Side-chain substitutions in a nanobody against a nucleotidyltransferase domain

The target is a polymerase beta nucleotidyltransferase domain-containing protein from Rhodopila globiformis.

Target sequence: MGSSAELLQRFRRDAERLYPVRLDRAILFGSRARGDAREDSDWDIALFIADFDRGRESRPLNFLCADYRLRGLKVSAIGLPTNRHGVDPGLLKHIDHDGVSL

Starting nanobody, numbered sequentially along the chain: QVQLVETGGGLVQAGGSLRLSCVASGGTFIIKAVGWFRQAPGKERDFVAGINLVLDATYYQDSVKGRFTISRDNAKNTVYLQMNSLKPEDTAVYYCKAYVRLLDPSGVDISVWGRGTLVTVSS

Folding the sequences together gives this model.
Amino acid sequence: MGSSAELLQRFRRDAERLYPVRLDRAILFGSRARGDAREDSDWDIALFIADFDRGRESRPLNFLCADYRLRGLKVSAIGLPTNRHGVDPGLLKHIDHDGVSL
Amino acid sequence: QVQLVETGGGLVQAGGSLRLSCVASGGTFIIKAVGWFRQAPGKERDFVAGINLVLDATYYQDSVKGRFTISRDNAKNTVYLQMNSLKPEDTAVYYCKAYVRLLDPSGVDISVWGRGTLVTVSS
């Protein structure tokens, strides 16, 4: 069984496969990044994807997250455009201040 | 071992044009996608443009849309970035990145970065 760190690196590689050469940054945020997570807390990940359309392109990412949850890693990943258009400012503030690059 | 080499960088005046080339070599592989990134001094490397060669789709950073064009030459295993209407803000080291499938028994997909080419746009 791989560690959480190994599973997160594999998740990052799988995300690259879904959006090749478009994955600009992968950022862990939330309680896992702050260090105040409970054992059952999600692994909140922001994927900044070049020219990303959240309405049309999120479905493959949602399936990838579901696959990882079945394997015991509670990944909650969201795809975001690199230009940050349409993204909640509060979410961006948390990512920018507390986030850790994967 | 797949290698990428960028060429075409240099000094150009604002309003001018440059064409960057990214050439992949070194072994037997299929290129699935190529992206261009740039890094200005003291800043993180940022996406500029990308092409998914399987889907035949292109992607651009907002600041370069309408000015930059990514394209490919299937015969030469080469991807180009045509940069028009250059601005001083475009000054950076430009890197290509390729997502490739190796055609060896492993059959794995990997990403490879080039060494970069400097583009300087003077005002």
């Amino acid at each position: 069984m791989g560690s959480s760190a190994e599973l997160l690196q594999r998740f990052r590689r799988d995300a690259e496969r879904l959006y090749p050469v478009r994955l600009d940054r992968a950022i862990l945020f939330g309680s896992r990044a702050r260090g105040d997570a409970r054992e059952d807390s999600d692994w909140d990940i922001a994927l900044f994807i070049a020219d990303f359309d959240r309405g049309r392109e999120s479905r493959p990412l949602n399936f990838l997250c579901a696959d990882y949850r079945l394997r015991g890693l509670k990944v909650s990943a969201i795809g975001l455009p690199t230009n940050r258009h349409g993204v909640d400012p509060g979410l961006l503030k948390h990512i920018d201040h507390d986030g850790v690059s994967l | 071992q797949v290698q990428l080499v960028e060429t075409g960088g240099g000094l150009v005046q604002a309003g001018g044009s440059l064409r960057l080339s990214c050439v992949a070599s070194g072994g037997t592989f299929i290129i699935k996608a190529v992206g261009w990134f740039r890094q200005a001094p003291g800043k993180e490397r940022d996406f500029v443009a990308g092409i998914n060669l399987v889907l035949d789709a292109t992607y651009y950073q907002d600041s370069v849309k309408g000015r930059f064009t990514i394209s490919r030459d299937n015969a030469k295993n080469t991807v180009y970035l045509q940069m028009n209407s250059l601005k001083p803000e475009d000054t950076a080291v430009y890197y290509c990145k390729a997502y490739v499938r190796l055609l060896d028994p492993s059959g794995v997909d990997i990403s490879v970065w080039g060494r970069g080419t400097l583009v300087t746009v003077s005002s």

All structures and binding effects described here are computed predictions, not measurements.

Design 1. Owing to D109E, the complex is predicted to strengthen. In the starting binder, Asp109 of CDR3 only grazes Arg17 on a target helix. Glutamate carries the same charge one methylene farther out and forms a salt bridge with that arginine, probably because of the added reach. Binder Lys97 also gains packing against target Val21, while framework Glu44 loses its packing and Asp46 its salt bridge with target Arg25. This design becomes the parent, the best sequence so far and the one on which further substitutions are made.

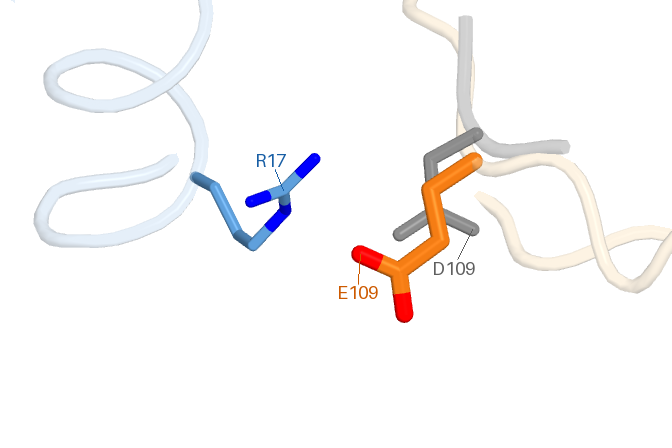
D109E beside target Arg17, with the old side chain in gray, the new one in orange and the target in blue. Here and below, any dashes link polar atoms that lie close in one sampled model; the text goes by what most predictions agree on, which may be fewer bonds.

Design 2. A33F appears highly detrimental to predicted binding. In the parent, Ala33 of CDR1 rests against Pro20 and Val21 of a target loop, but with phenylalanine no reliable complex emerges. A methyl group suits this nonpolar contact, and an aromatic ring is probably too large for it. Alanine is retained.

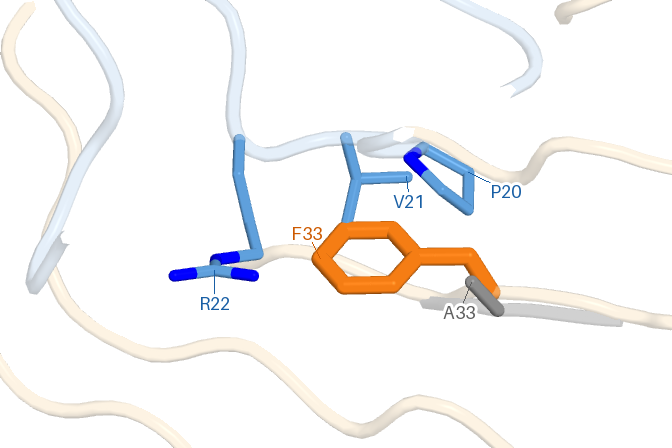
A33F laid onto the parent's pose, with target Pro20, Val21 and Arg22.

Design 3. With Y59L/A98L, the binder is predicted to underperform the parent. Leu59 in CDR2 still lies against target Arg22 and Asp51, as tyrosine does, and Leu98 in CDR3, like alanine, scarcely reaches target Val21. Binder Phe47 and Lys97 gain contacts, but binder Tyr60 loses its backbone hydrogen bond and Lys65 its salt bridge to target Asp51, and binder Asp62 loses its hydrogen bond to target Asn83. These polar losses may outweigh the gains. Neither substitution is kept.

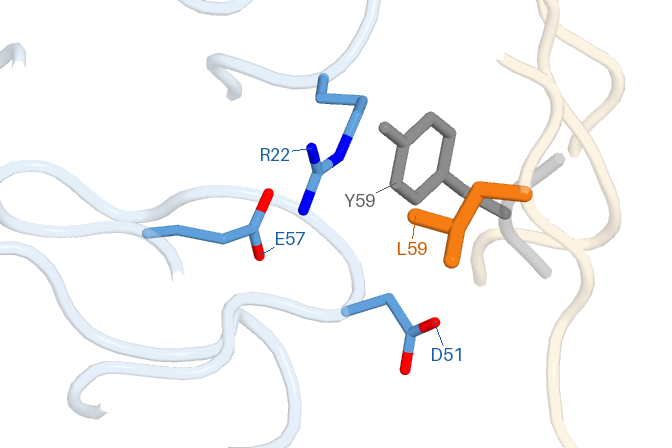
Y59L with target Arg22, Asp51 and Glu57.

Design 4. The G35Y/Y59R variant is expected to bind the target far less strongly than the parent. Gly35 of CDR1 normally just brushes target Val21, and binder Tyr59 lies against target Arg22 and Asp51, whereas the variant cannot be placed with confidence. Crowding at position 35 and repulsion between the new arginine and target Arg22 are both plausible, and the pair is discarded.

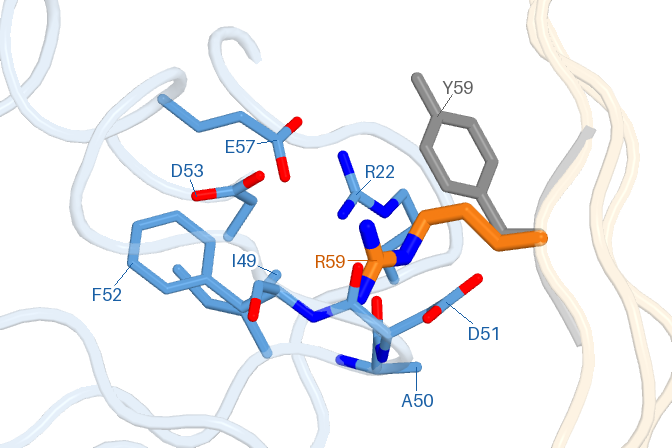
Y59R laid onto the parent's pose, among target residues including Arg22, Asp51 and Glu57.

Design 5. For G35N/Y59R against the target, the prediction is strongly unfavorable. Asparagine puts a smaller group than tyrosine near target Val21, yet there is again no dependable binding mode. Either asparagine is still too large to replace glycine, or binder Arg59 is damaging by itself, or both. The parent stands.

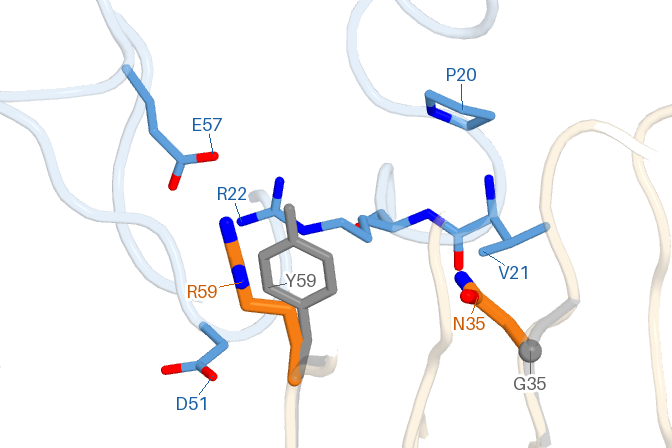
G35N/Y59R superimposed on the parent's pose, with target Pro20, Val21, Arg22 and Asp51.

Design 6. Owing to Y59E, the modelled complex weakens greatly. No credible arrangement remains, and here the loss can be assigned to binder position 59 alone. Glutamate might in principle pair with target Arg22, but it removes the aromatic surface and brings a negative charge near target Asp51, either of which could explain the result. Tyrosine stays.

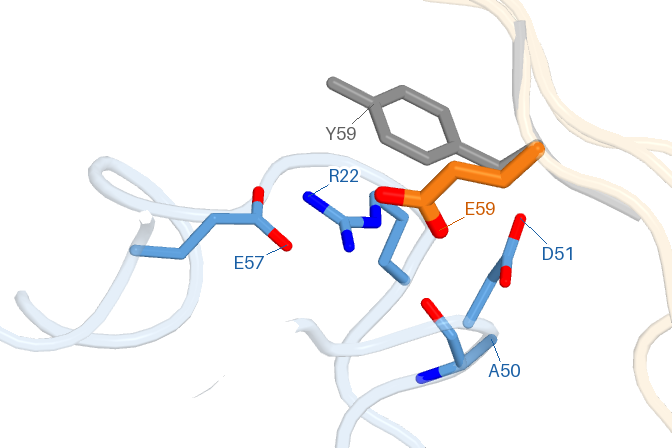
Y59E laid onto the parent's pose, with target Arg22, Ala50, Asp51 and Glu57.

Design 7. G35D appears severely detrimental to computed binding. The parent's light contact with target Val21 gives way to an uncertain complex. A residue that makes little contact need not have room to grow: glycine may be what lets the target loop approach, and a carboxylate beside valine would also be costly to strip of water. Glycine is retained.

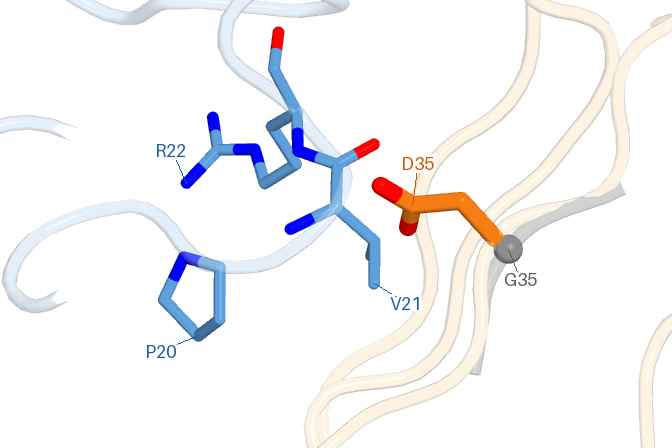
G35D superimposed on the parent's pose, with target Pro20, Val21 and Arg22.

Design 8. With T58R/Y59L, the binder is predicted to fall far short of the parent. Thr58 of CDR2 lightly touches target Asp51, but Arg58 finds no lasting partner despite its complementary charge. Binder Leu59 keeps the packing against target Arg22 and loses that against Asp51. The polar contacts of binder Tyr60, Asp62 and Lys65 disappear as in design 3, which suggests that the shared Y59L is responsible without proving it. Both substitutions are dropped.

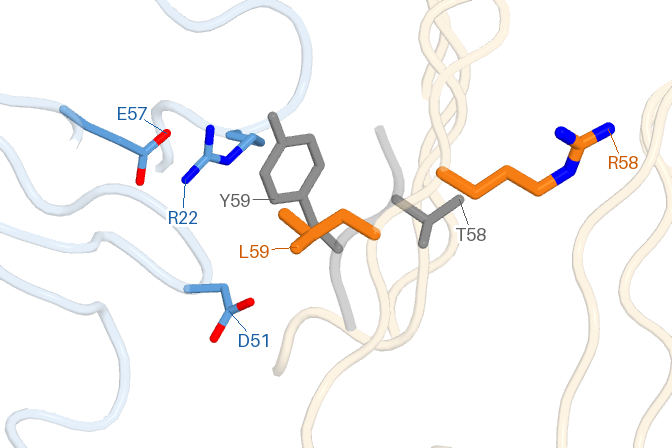
T58R/Y59L with target Arg22, Asp51 and Glu57.

Design 9. It seems from the prediction that the N52I variant binds much less strongly than the parent. Asn52 of CDR2 makes only glancing contact with target Pro20, and although isoleucine might seem a natural partner for proline, the variant has no well-defined bound position. Its branched shape may fit poorly, but the contacts do not explain so large a loss. Asparagine stays.

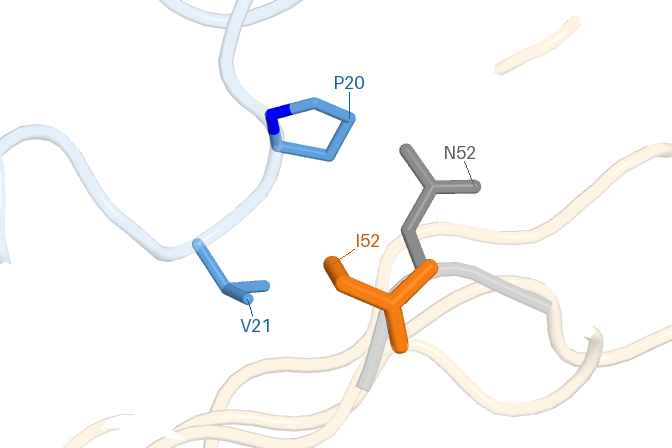
N52I with target Pro20 and Val21.

Design 10. For A33L/Y59K, the computed effect on binding is strongly unfavorable. Leucine adds bulk where alanine meets target Pro20 and Val21, and lysine replaces a flat ring with a flexible cation beside target Arg22. With no trustworthy complex to inspect, the two effects cannot be separated, and neither substitution is kept.

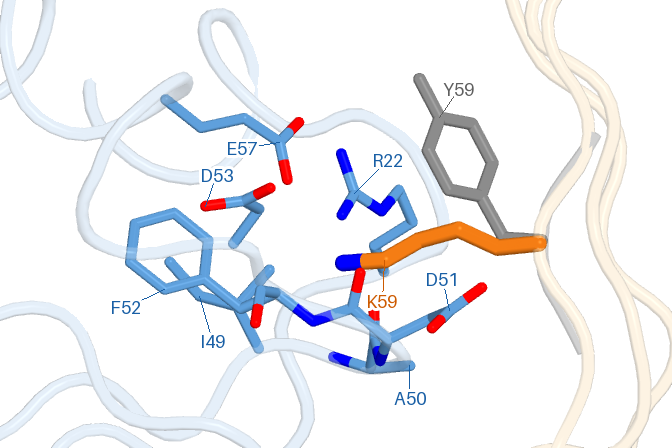
Y59K laid onto the parent's pose, among target residues including Arg22, Asp51 and Asp53.

Design 11. Owing to G35D/Y59K, the complex is predicted to weaken sharply. The parent's contacts with target Val21, Arg22 and Asp51 give way to no settled arrangement. G35D alone is enough for such a loss in design 7, so this result shows only that binder Lys59 does not rescue it. The parent is unchanged.

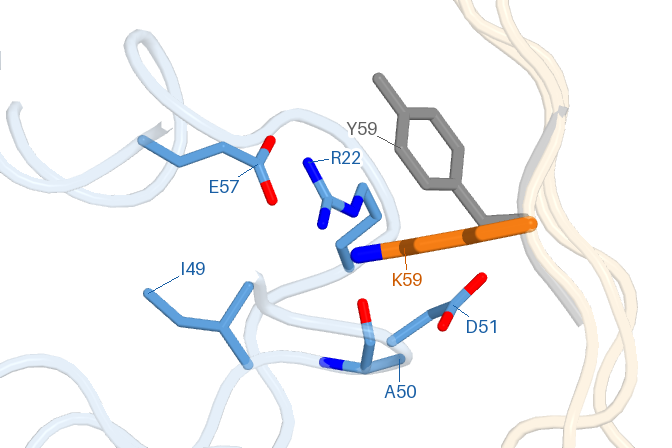
Y59K superimposed on the parent's pose, with target Arg22, Ala50 and Asp51 among the residues drawn.

Design 12. K32D/S111N appears beneficial to predicted binding. Ser111 of CDR3 hardly reaches Glu16 on the target helix, whereas the longer asparagine, whose amide is a good donor, forms a hydrogen bond with it. Binder Glu109 adds packing against target Arg17, although binder Lys97 loses its salt bridge to target Glu16 and binder Asp62 comes near the like charge of target Asp51. Position 32 in CDR1 makes no persistent contact as either lysine or aspartate. The new hydrogen bond is a plausible contributor, but neither substitution is tested alone. Both are carried forward, with D109E, in the new parent.

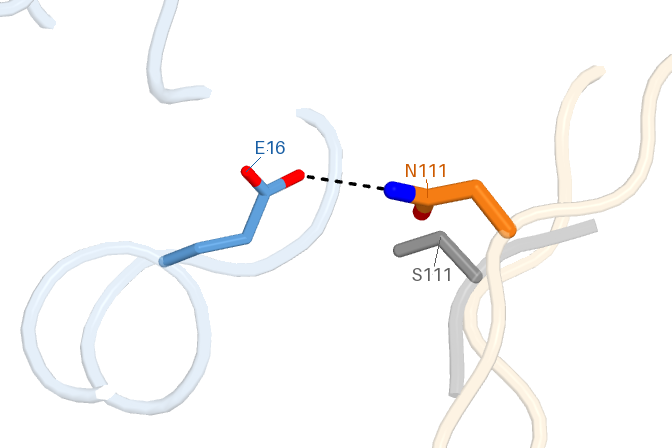
S111N beside target Glu16.

Design 13. With A33M, the binder is expected to underperform the new parent by a wide margin. Methionine is nonpolar and more flexible than phenylalanine, yet it too yields no convincing complex in place of alanine's fit against target Pro20 and Val21. Size therefore seems to be the limitation, and the substitution is rejected.

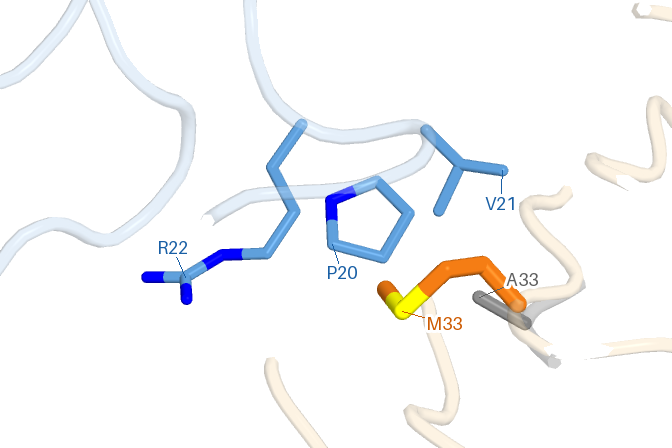
A33M laid onto the parent's pose, with target Pro20, Val21 and Arg22.

Design 14. The R101K variant is predicted to bind about as strongly as the parent. Neither arginine nor lysine at this CDR3 position engages the target consistently, and the positive charge is conserved, which probably explains the indifference. The parent keeps Arg101.

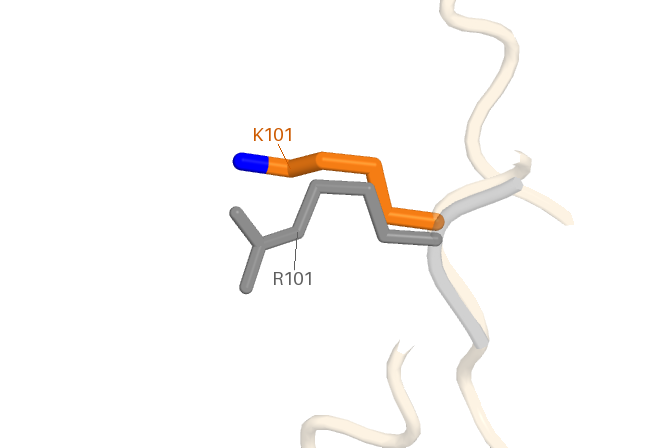
R101K, with no target residue near enough to be drawn.

Design 15. For A33V/G35V against the target, the prediction is highly unfavorable. The two small binder residues facing target Pro20 and Val21 both become branched, and the binder can no longer be positioned reliably. Either valine could hold the target loop away, and neither is kept.

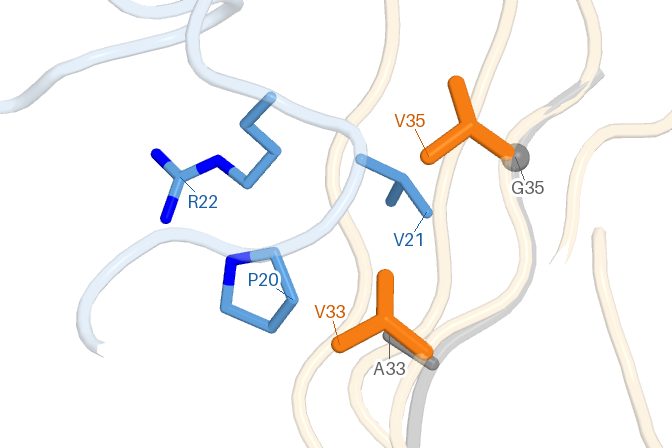
A33V/G35V superimposed on the parent's pose, with target Pro20, Val21 and Arg22.

Design 16. Owing to G35V alone, the modelled complex weakens greatly. The faint contact of glycine with target Val21 is not turned into hydrophobic packing, and the binding mode again becomes uncertain. Since nonpolar valine fares as badly as charged aspartate, lack of space is the likeliest cause. G35V could also account for design 15, leaving the effect of A33V unknown. Glycine stays.

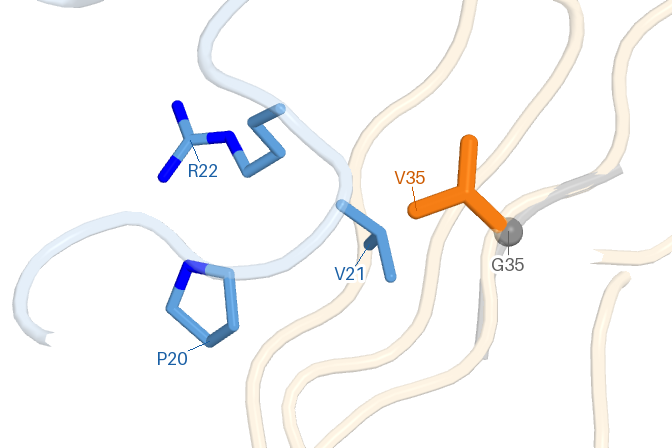
G35V laid onto the parent's pose, with target Pro20, Val21 and Arg22.

Design 17. A33W appears very detrimental to computed binding. The largest side chain replaces the methyl group that meets target Pro20 and Val21, and no dependable complex results. This agrees with the steric limit inferred from phenylalanine and methionine, and the parent is retained.

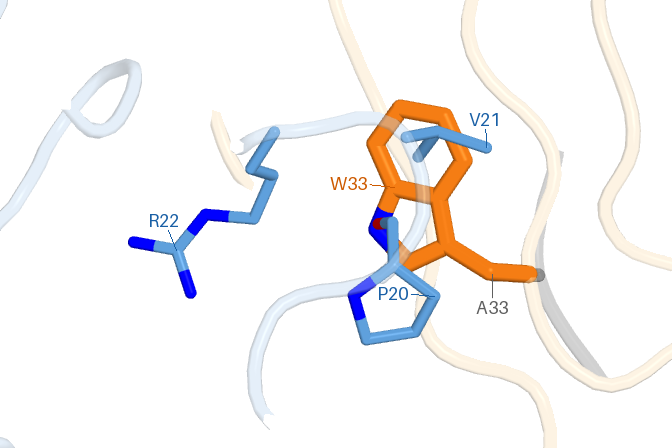
A33W superimposed on the parent's pose, with target Pro20, Val21 and Arg22.

The best overall is design 12, which carries K32D/D109E/S111N. Its interface is modelled with confidence, and it is predicted to bind far better than the starting nanobody.

Final sequence: QVQLVETGGGLVQAGGSLRLSCVASGGTFIIDAVGWFRQAPGKERDFVAGINLVLDATYYQDSVKGRFTISRDNAKNTVYLQMNSLKPEDTAVYYCKAYVRLLDPSGVEINVWGRGTLVTVSS

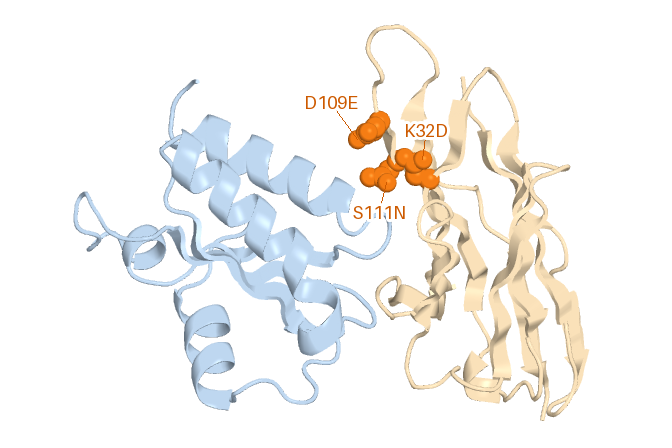
The final complex, with the target in pale blue, the binder in pale orange and the side chains that differ from the start as orange spheres.

At the target helix, the predictions favor polar side chains long enough to reach their partners: glutamate at binder position 109 for target Arg17, and asparagine at 111 for target Glu16, the latter supported only in combination with binder Asp32. Binder Tyr99 packs across target Glu16, Arg17 and Pro20, and binder Lys97 against target Val21. Opposite the target's Pro20 and Val21, the predictions favor keeping the binder's small Ala33 and Gly35, along with Asn52.

At target Arg22 and Asp51 they favor binder Tyr59, whose ring packs against both and which, in the final complex, also hydrogen bonds to the arginine. Framework residues, though never varied, complete the interface: Phe47 meets target Arg22 and Ala50, Glu44 pairs with target Arg25, Lys65 and the Tyr60 backbone engage target Asp51, and Asp62 hydrogen bonds to target Asn83 and His85. The binder changes that the predictions disfavor are added bulk at position 33 or 35, isoleucine at 52, and replacement of Tyr59, although only glutamate is tested alone there.